# Nanobody mutations against a phage tail assembly chaperone

The target is phage tail assembly chaperone protein E (also called 41 or 14) from Hyphomicrobiales.

Target sequence: MAAWEDGKFKFHFDYEIEAHGEKVKEFVLREPNGADVISVGNPVQFDPISDPPRVLVDDKRMAAMISRLADVPPSSVAKLKPKDLISLGWHLTPFFMPV

Starting nanobody, numbered sequentially like the target: EVQLLESGGGLVQPGGSLRLSCAASGFTFDDYVLSWVRQAPGKGPEWVSGIYGKLGVIYYADSVQGRFTISRDNSKNTLYLQMNSLRAEDTAVYYCARVTVVMDGWIYSPGPLESRGQGTLVTVSS

Folding the sequences together gives this model.
Amino acid sequence: MAAWEDGKFKFHFDYEIEAHGEKVKEFVLREPNGADVISVGNPVQFDPISDPPRVLVDDKRMAAMISRLADVPPSSVAKLKPKDLISLGWHLTPFFMPV
Amino acid sequence: EVQLLESGGGLVQPGGSLRLSCAASGFTFDDYVLSWVRQAPGKGPEWVSGIYGKLGVIYYADSVQGRFTISRDNSKNTLYLQMNSLRAEDTAVYYCARVTVVMDGWIYSPGPLESRGQGTLVTVSS
């Protein structure tokens, strides 16, 4: 389950992931800012192969962005099941699109 | 059944503004790309702007970026296009269109055009 609470995005999963020596069942993400994009790169782009364009997510940049926003090690992000990683990535996409 | 009805077109001078509306019914906005497509006389259709399903991601063609604003009001099932700083080359019939989407891993793809309205004419002339 994913929800915004007090300006944070909480992403729950039904298994345990180790982060900072503790077992967690959720990641708590802050909103990204310009420094995050400068540091990690833009994880989202329009692909003009179609008209209207496709929306593509760069999986490596998005994983790094999640690690940065959730303040968890990259190894913790890597432990998400594929469907959860992809779902979390798509929840973040509106922050990275041009207007 | 799906219905799309455009309105708000008209004659306007260069530099002017118009607001187009599209009254929609028979489907859930979040499941589709809702778009404005325009067709100038003697030319093929051009995708102007779209809102990509429940993601809320917005697309603009380069030709209208910064001048046009797409929006929607889900409580009224209405899609809008605010057109500012209009130019002669914006003259066209403007259609509201519904496009299917496919989400496949890290790719969100629009499918073919499923339906569109009858259009509303925008003429930009001195």
């Amino acid at each position: 389950m994913a929800a915004w609470e007090d300006g944070k995005f909480k992403f729950h999963f039904d298994y345990e992931i180790e982060a900072h020596g503790e077992k967690v069942k959720e990641f708590v993400l802050r909103e990204p800012n310009g420094a995050d994009v400068i540091s990690v790169g833009n994880p989202v782009q329009f692909d003009p192969i179609s008209d209207p364009p496709r929306v593509l997510v760069d999986d490596k940049r998005m994983a790094a962005m999640i690690s940065r926003l959730a303040d968890v090690p990259p190894s913790s992000v890597a432990k998400l099941k594929p469907k959860d990683l992809i779902s979390l990535g798509w929840h973040l996409t509106p922050f990275f699109m041009p207007v | 059944e799906v219905q799309l009805l455009e309105s708000g077109g008209g004659l306007v001078q260069p530099g002017g503004s118009l607001r187009l509306s599209c009254a929609a019914s028979g489907f859930t906005f979040d499941d589709y790309v809702l778009s404005w497509v325009r067709q100038a006389p003697g030319k093929g259709p051009e995708w102007v702007s779209g809102i990509y399903g429940k993601l809320g991601v917005i697309y603009y063609a380069d030709s209208v970026q910064g001048r046009f604003t797409i929006s929607r009001d889900n409580s009224k099932n209405t899609l809008y296009l605010q057109m500012n700083s209009l130019r002669a080359e914006d003259t066209a019939v403007y259609y509201c269109a519904r496009v299917t989407v496919v989400m496949d891993g890290w790719i969100y793809s629009p499918g073919p055009l499923e339906s569109r309205g009858q259009g509303t004419l925008v003429t930009v002339s001195s």

All structures and binding effects here are computed predictions, not laboratory measurements.

## Tyrosine 108 to phenylalanine, proline 110 to tyrosine

Is binding enhanced by mutating the binder's tyrosine 108 to phenylalanine and proline 110 to tyrosine? No, predicted binding is greatly diminished. In the starting CDR3 loop, Tyr108 touches target Trp90 and shares a backbone hydrogen bond with target Val55, while Pro110 meets target Pro52, Pro53 and Arg54. The new design cannot be placed reliably, and neither mutation can be blamed alone.

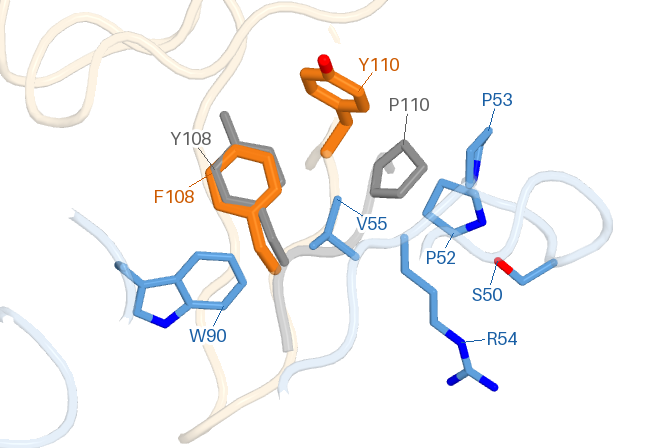
Tyrosine 108 to phenylalanine and proline 110 to tyrosine (old gray, new orange), near target Pro53, Val55 and Trp90 (blue). The close-ups each come from a single predicted structure, whose polar contacts are dashed; some don't hold up in repeat predictions, and the text doesn't count them.

## Tryptophan 106 to tyrosine

Is tryptophan 106 to tyrosine predicted to strengthen or weaken binding? It is predicted to weaken it sharply. Binder Trp106 sits among target Val57, Asp59, Met62, Leu85, Ile86 and Gly89, its backbone hydrogen-bonded to that valine's. Tyrosine yields no dependable structure; its hydroxyl may suit this largely nonpolar pocket poorly.

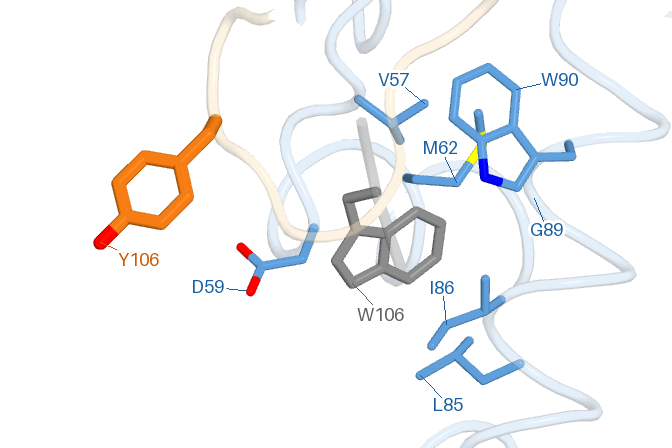
Tryptophan 106 to tyrosine, overlaid on the earlier pose, near target Met62 and Leu85.

## Tryptophan 106 to phenylalanine

Following tryptophan 106 to phenylalanine, how does the binder compare with the best design so far, still the starting one? It is predicted to bind far worse. The smaller ring may lose pocket contacts that this particular design needs, but its placement is uncertain.

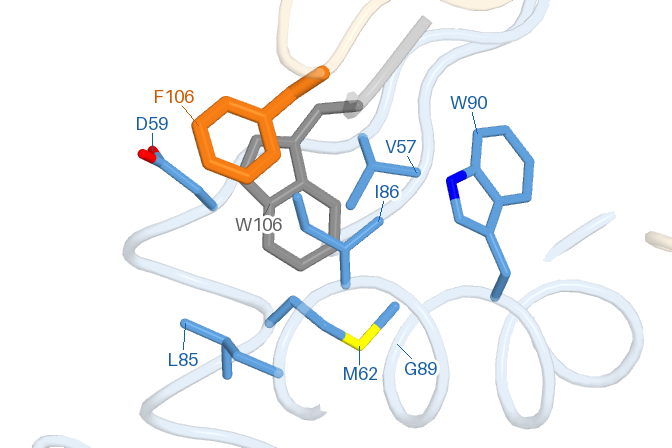
Tryptophan 106 to phenylalanine near target Met62, Leu85 and Ile86.

## Tyrosine 59 to phenylalanine, serine 109 to threonine

Is there any benefit from tyrosine 59 to phenylalanine with serine 109 to threonine? None; the pair is a large predicted liability. Binder Tyr59, in CDR2, lies against target Phe46 and Pro53, and binder Ser109 against target Arg54. With no trustworthy new structure, either the lost hydroxyl or the added methyl could be responsible.

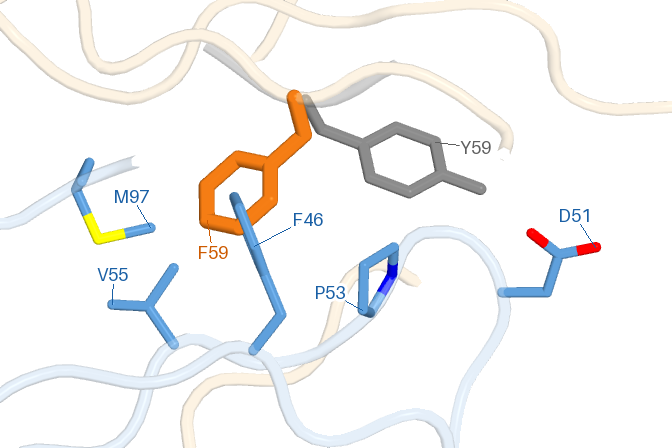
Tyrosine 59 to phenylalanine, overlaid on the earlier pose, near target Phe46 and Pro53.

## Tyrosine 52 to tryptophan, valine 57 to methionine

How do tyrosine 52 to tryptophan and valine 57 to methionine alter recognition? Predicted recognition worsens greatly. In CDR2, Tyr52 touches target Phe46 and Val55 and hydrogen-bonds to the backbone of target Pro53; binder Val57 touches target Phe46 and Met97. Enlarging both may crowd this patch, though no clear binding arrangement emerges.

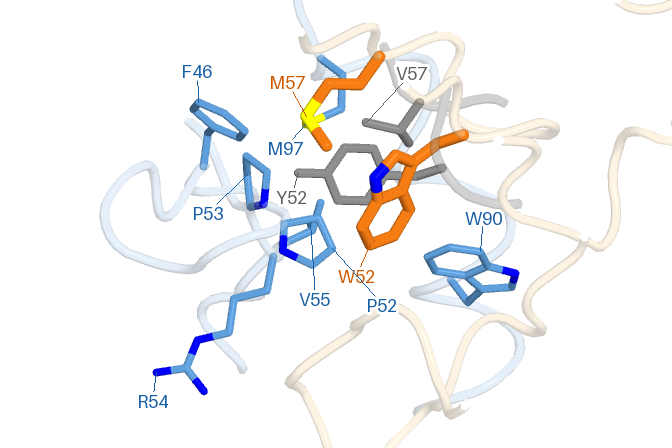
Tyrosine 52 to tryptophan and valine 57 to methionine near target Phe46 and Met97.

## Valine 57 to phenylalanine

Will the target be bound less tightly after valine 57 to phenylalanine? No, more tightly, according to the prediction. Where the binder's valine meets target Phe46 and Met97, the ring reaches target Val44, Phe46, Val55, Thr93 and Pro98. It probably covers this mostly hydrophobic surface more fully. The mutation is carried forward.

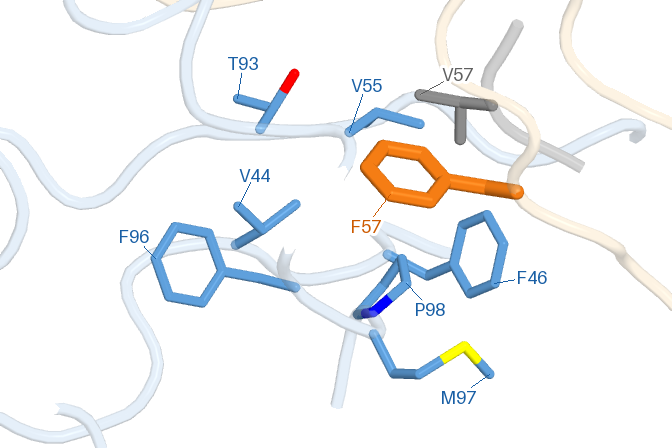
Valine 57 to phenylalanine near target Phe46, Val55 and Thr93.

## Leucine 55 to aspartate, serine 109 to methionine

Is binding enhanced by leucine 55 to aspartate with serine 109 to methionine? No, computed binding is much diminished, and the complex is uncertain. Beforehand, Leu55 in CDR2 rests on target Trp90, and binder Ser109 on target Arg54. Putting a charge against an aromatic ring may be costly, but methionine could also contribute.

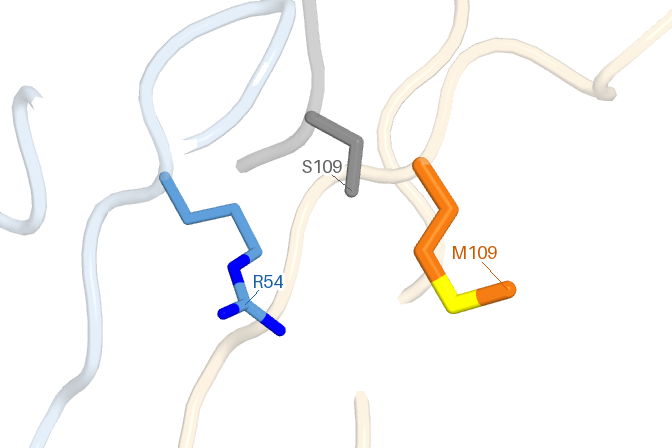
Serine 109 to methionine near target Arg54.

## Tyrosine 59 to arginine

Does tyrosine 59 to arginine strengthen or weaken binding? It is predicted to weaken it severely. In the best design so far, binder Tyr59 hydrogen-bonds to target Asp51 and touches target Pro52 and Pro53. Despite the nearby negative charge, arginine gives no reliable fit, perhaps because the prolines favor a ring.

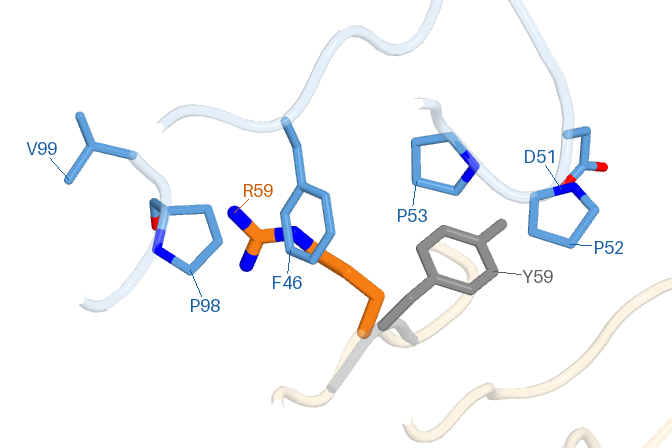
Tyrosine 59 to arginine, overlaid on the earlier pose, near target Asp51 and Pro53.

## Tryptophan 106 to phenylalanine, with Phe57 present

Following tryptophan 106 to phenylalanine, how does the Phe57 binder compare with the best design so far? It is expected to bind far worse. Binder Trp106 here contacts target Val57, Asp59, Leu85, Ile86 and Gly89, while its replacement cannot be located with confidence. Binder Phe57 apparently does not compensate.

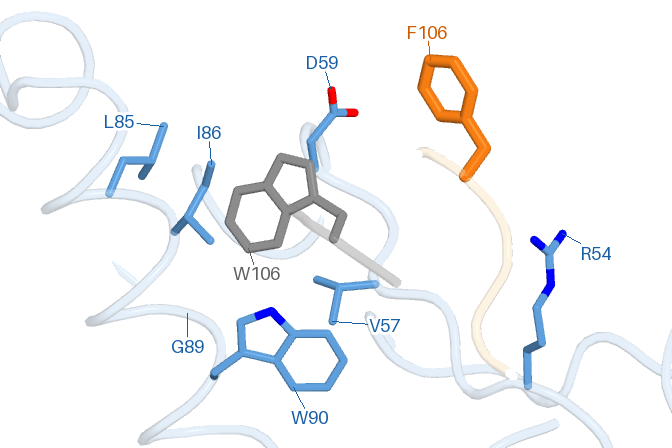
Tryptophan 106 to phenylalanine, overlaid on the earlier pose, near target Leu85 and Ile86.

## Tyrosine 108 to valine

Does tyrosine 108 to valine bring any benefit? None; it is a major predicted liability. Valine keeps the backbone bond to target Val55 and the contact with target Trp90, but stops packing against Val55. Although binder Trp106 gains target Met62, binder Tyr52 loses target Phe46, and binder Phe57 loses target Val44 and Thr93. Valine may be too short to support the surrounding packing.

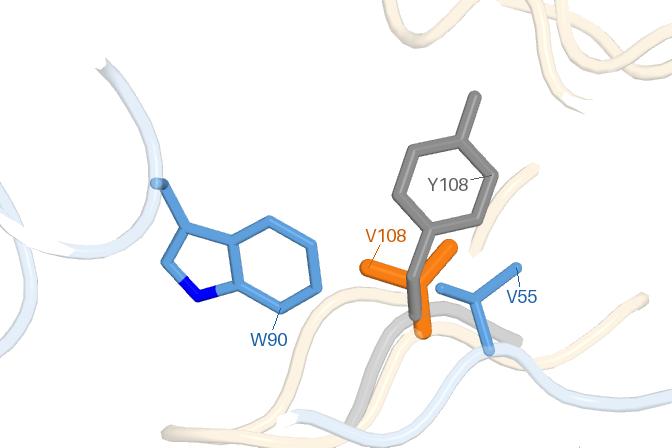
Tyrosine 108 to valine near target Val55 and Trp90.

## Tyrosine 59 to glycine

How does tyrosine 59 to glycine alter recognition? Modelled recognition becomes far worse, with no settled structure. Glycine has no side chain to bond with target Asp51 or cover target Pro52 and Pro53, which again suggests that tyrosine's shape and chemistry matter here.

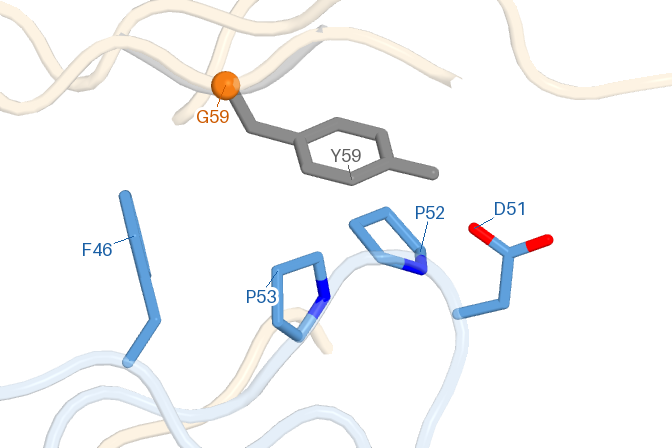
Tyrosine 59 to glycine, overlaid on the earlier pose, near target Asp51 and Pro52.

## Valine 99 to tyrosine

Will the target be held less tightly after valine 99 to tyrosine? No, tighter binding is predicted. Binder Val99, in CDR3, makes no consistent contact, whereas tyrosine reaches target Pro52, plausibly because aromatic rings pair well with proline. Elsewhere, binder Trp47 trades target Asp51 for Pro53, binder Phe57 trades target Val44 for Trp90, binder Trp106 gains target Met62, and binder Ser109 leaves target Arg54. Tyr99 is kept alongside Phe57.

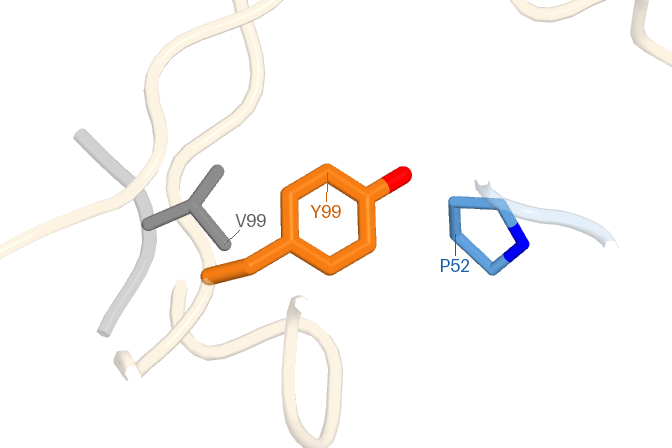
Valine 99 to tyrosine near target Pro52.

## Proline 110 to alanine

Is binding enhanced by proline 110 to alanine? No, predicted binding is diminished. Binder Pro110 touches target Pro52 and Arg54; alanine retains only the first, although binder Ser109 picks up the arginine. Proline may provide both contact surface and loop stiffness.

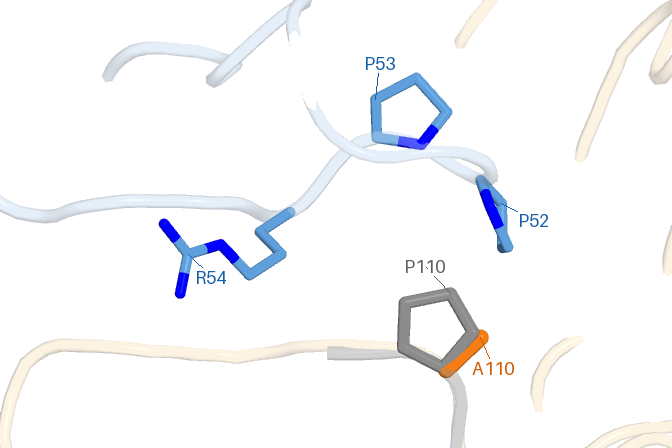
Proline 110 to alanine near target Pro52 and Arg54.

## Tryptophan 106 to phenylalanine, tyrosine 108 to leucine

Do tryptophan 106 to phenylalanine and tyrosine 108 to leucine together strengthen or weaken binding? They are predicted to strengthen it, and both are carried forward. The backbone bonds to target Val57 and Val55 persist. Binder Phe106 occupies the same pocket, exchanging target Met62 for Trp90, which binder Leu108 touches just as tyrosine does.

These similar contacts do not explain why phenylalanine now fares differently. Binder Leu108, Tyr99 or both may accommodate it, but no design separates their effects.

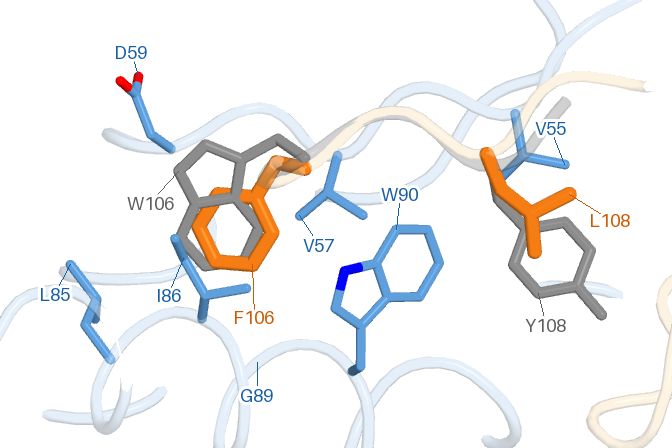
Tryptophan 106 to phenylalanine and tyrosine 108 to leucine near target Val55, Val57 and Trp90.

## Isoleucine 107 to leucine, leucine 108 to tryptophan

Following isoleucine 107 to leucine and leucine 108 to tryptophan, how does the binder compare with the best design so far? Its predicted binding is far worse. Binder Ile107 lies against target Arg54 and Leu56, and binder Leu108 against target Trp90. The new arrangement is unresolved; tryptophan may be too bulky, or the altered branching at 107 may interfere.

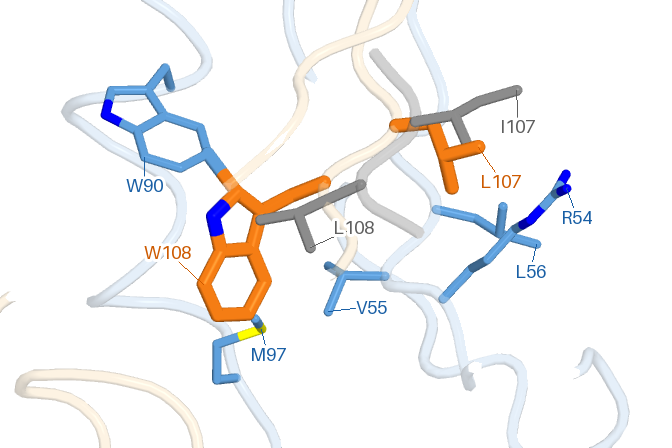
Isoleucine 107 to leucine and leucine 108 to tryptophan near target Leu56 and Trp90.

## Tyrosine 52 to isoleucine, glycine 105 to tryptophan

Is anything gained from tyrosine 52 to isoleucine with glycine 105 to tryptophan? No, the predicted cost is large, and no convincing complex emerges. Isoleucine lacks binder Tyr52's ring, which meets target Phe46, Pro53 and Val55, and its hydroxyl. Binder Gly105 hydrogen-bonds through its backbone to target Trp90, an arrangement that bulk might disturb. Either mutation could be responsible.

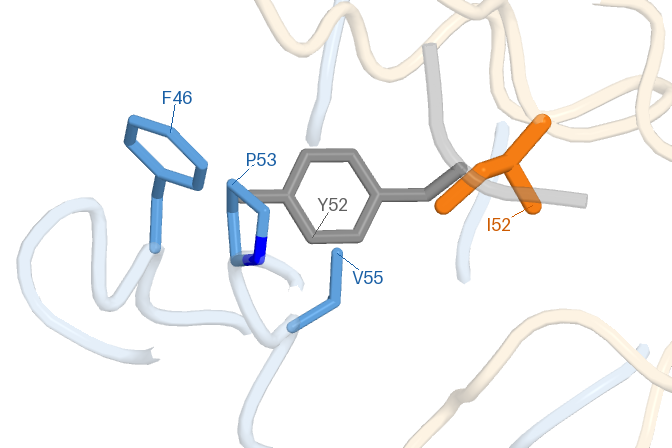
Tyrosine 52 to isoleucine near target Phe46, Pro53 and Val55.

## Isoleucine 107 to methionine

How does isoleucine 107 to methionine alter recognition? Predicted recognition worsens. Both side chains touch target Arg54 and Leu56, so local contacts offer no explanation, though binder Ile58 loses target Val99. Isoleucine's branch near the backbone may help keep this stretch extended.

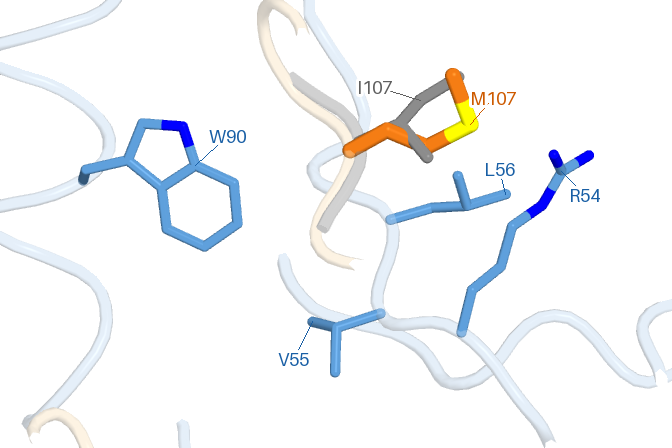
Isoleucine 107 to methionine near target Arg54 and Leu56.

## Phenylalanine 57 to methionine

Will the target be bound less tightly after phenylalanine 57 to methionine? Yes, looser binding is predicted. Methionine keeps target Val55, Trp90 and Met97 but loses Thr93. Binder Ile107 also loses target Arg54, while binder Trp47, Ser109 and Pro110 gain contacts. A flexible chain probably fills this site less well than a ring.

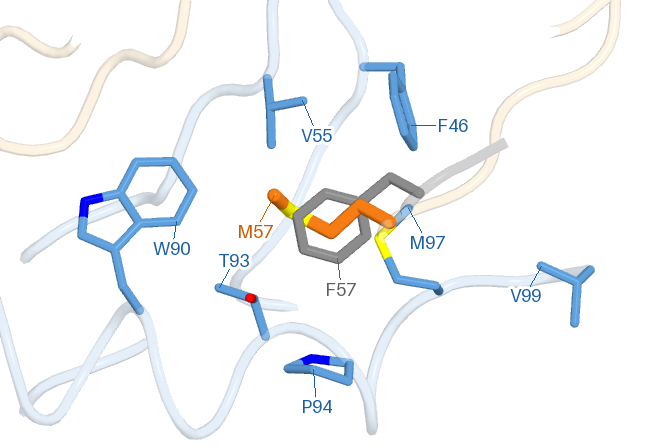
Phenylalanine 57 to methionine near target Trp90, Thr93 and Met97.

## What the predictions favor

The best design overall combines valine 57 to phenylalanine, valine 99 to tyrosine, tryptophan 106 to phenylalanine and tyrosine 108 to leucine. It is predicted to bind far better than the start, with a confidently modelled interface.

Final sequence: EVQLLESGGGLVQPGGSLRLSCAASGFTFDDYVLSWVRQAPGKGPEWVSGIYGKLGFIYYADSVQGRFTISRDNSKNTLYLQMNSLRAEDTAVYYCARYTVVMDGFILSPGPLESRGQGTLVTVSS

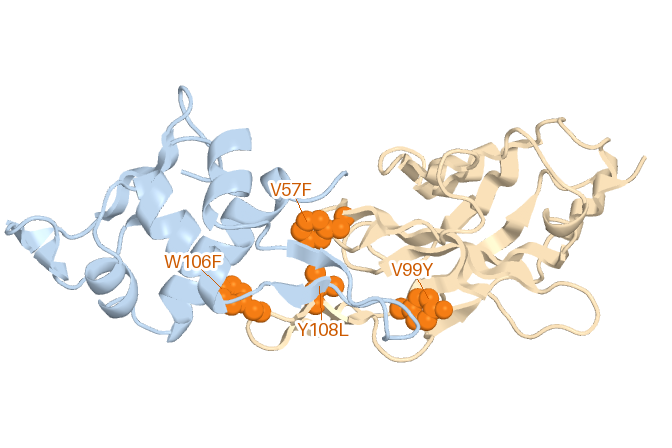
The final complex, with the target pale blue, the binder pale orange and mutated side chains as orange spheres.

The predictions favor a CDR3 whose backbone pairs with target Val55 and Val57. On the binder, position 106 suits a hydrophobic aromatic ring: tryptophan, or phenylalanine when accompanied by Leu108 and Tyr99. Isoleucine is preferred at 107, and rings at 99 and 110, tyrosine and proline respectively, cover target Pro52. In CDR2, the favored set is phenylalanine at 57, against the target's hydrophobic surface, and tyrosines at 52 and 59, beside target Phe46 and Pro53.

The predictions disfavor arginine or glycine at binder position 59, tyrosine at 106, valine at 108, alanine at 110, and methionine in place of Phe57 or Ile107. Charge at 55 and tryptophan at 52, 105 or 108 also look risky, although each appears only alongside another mutation.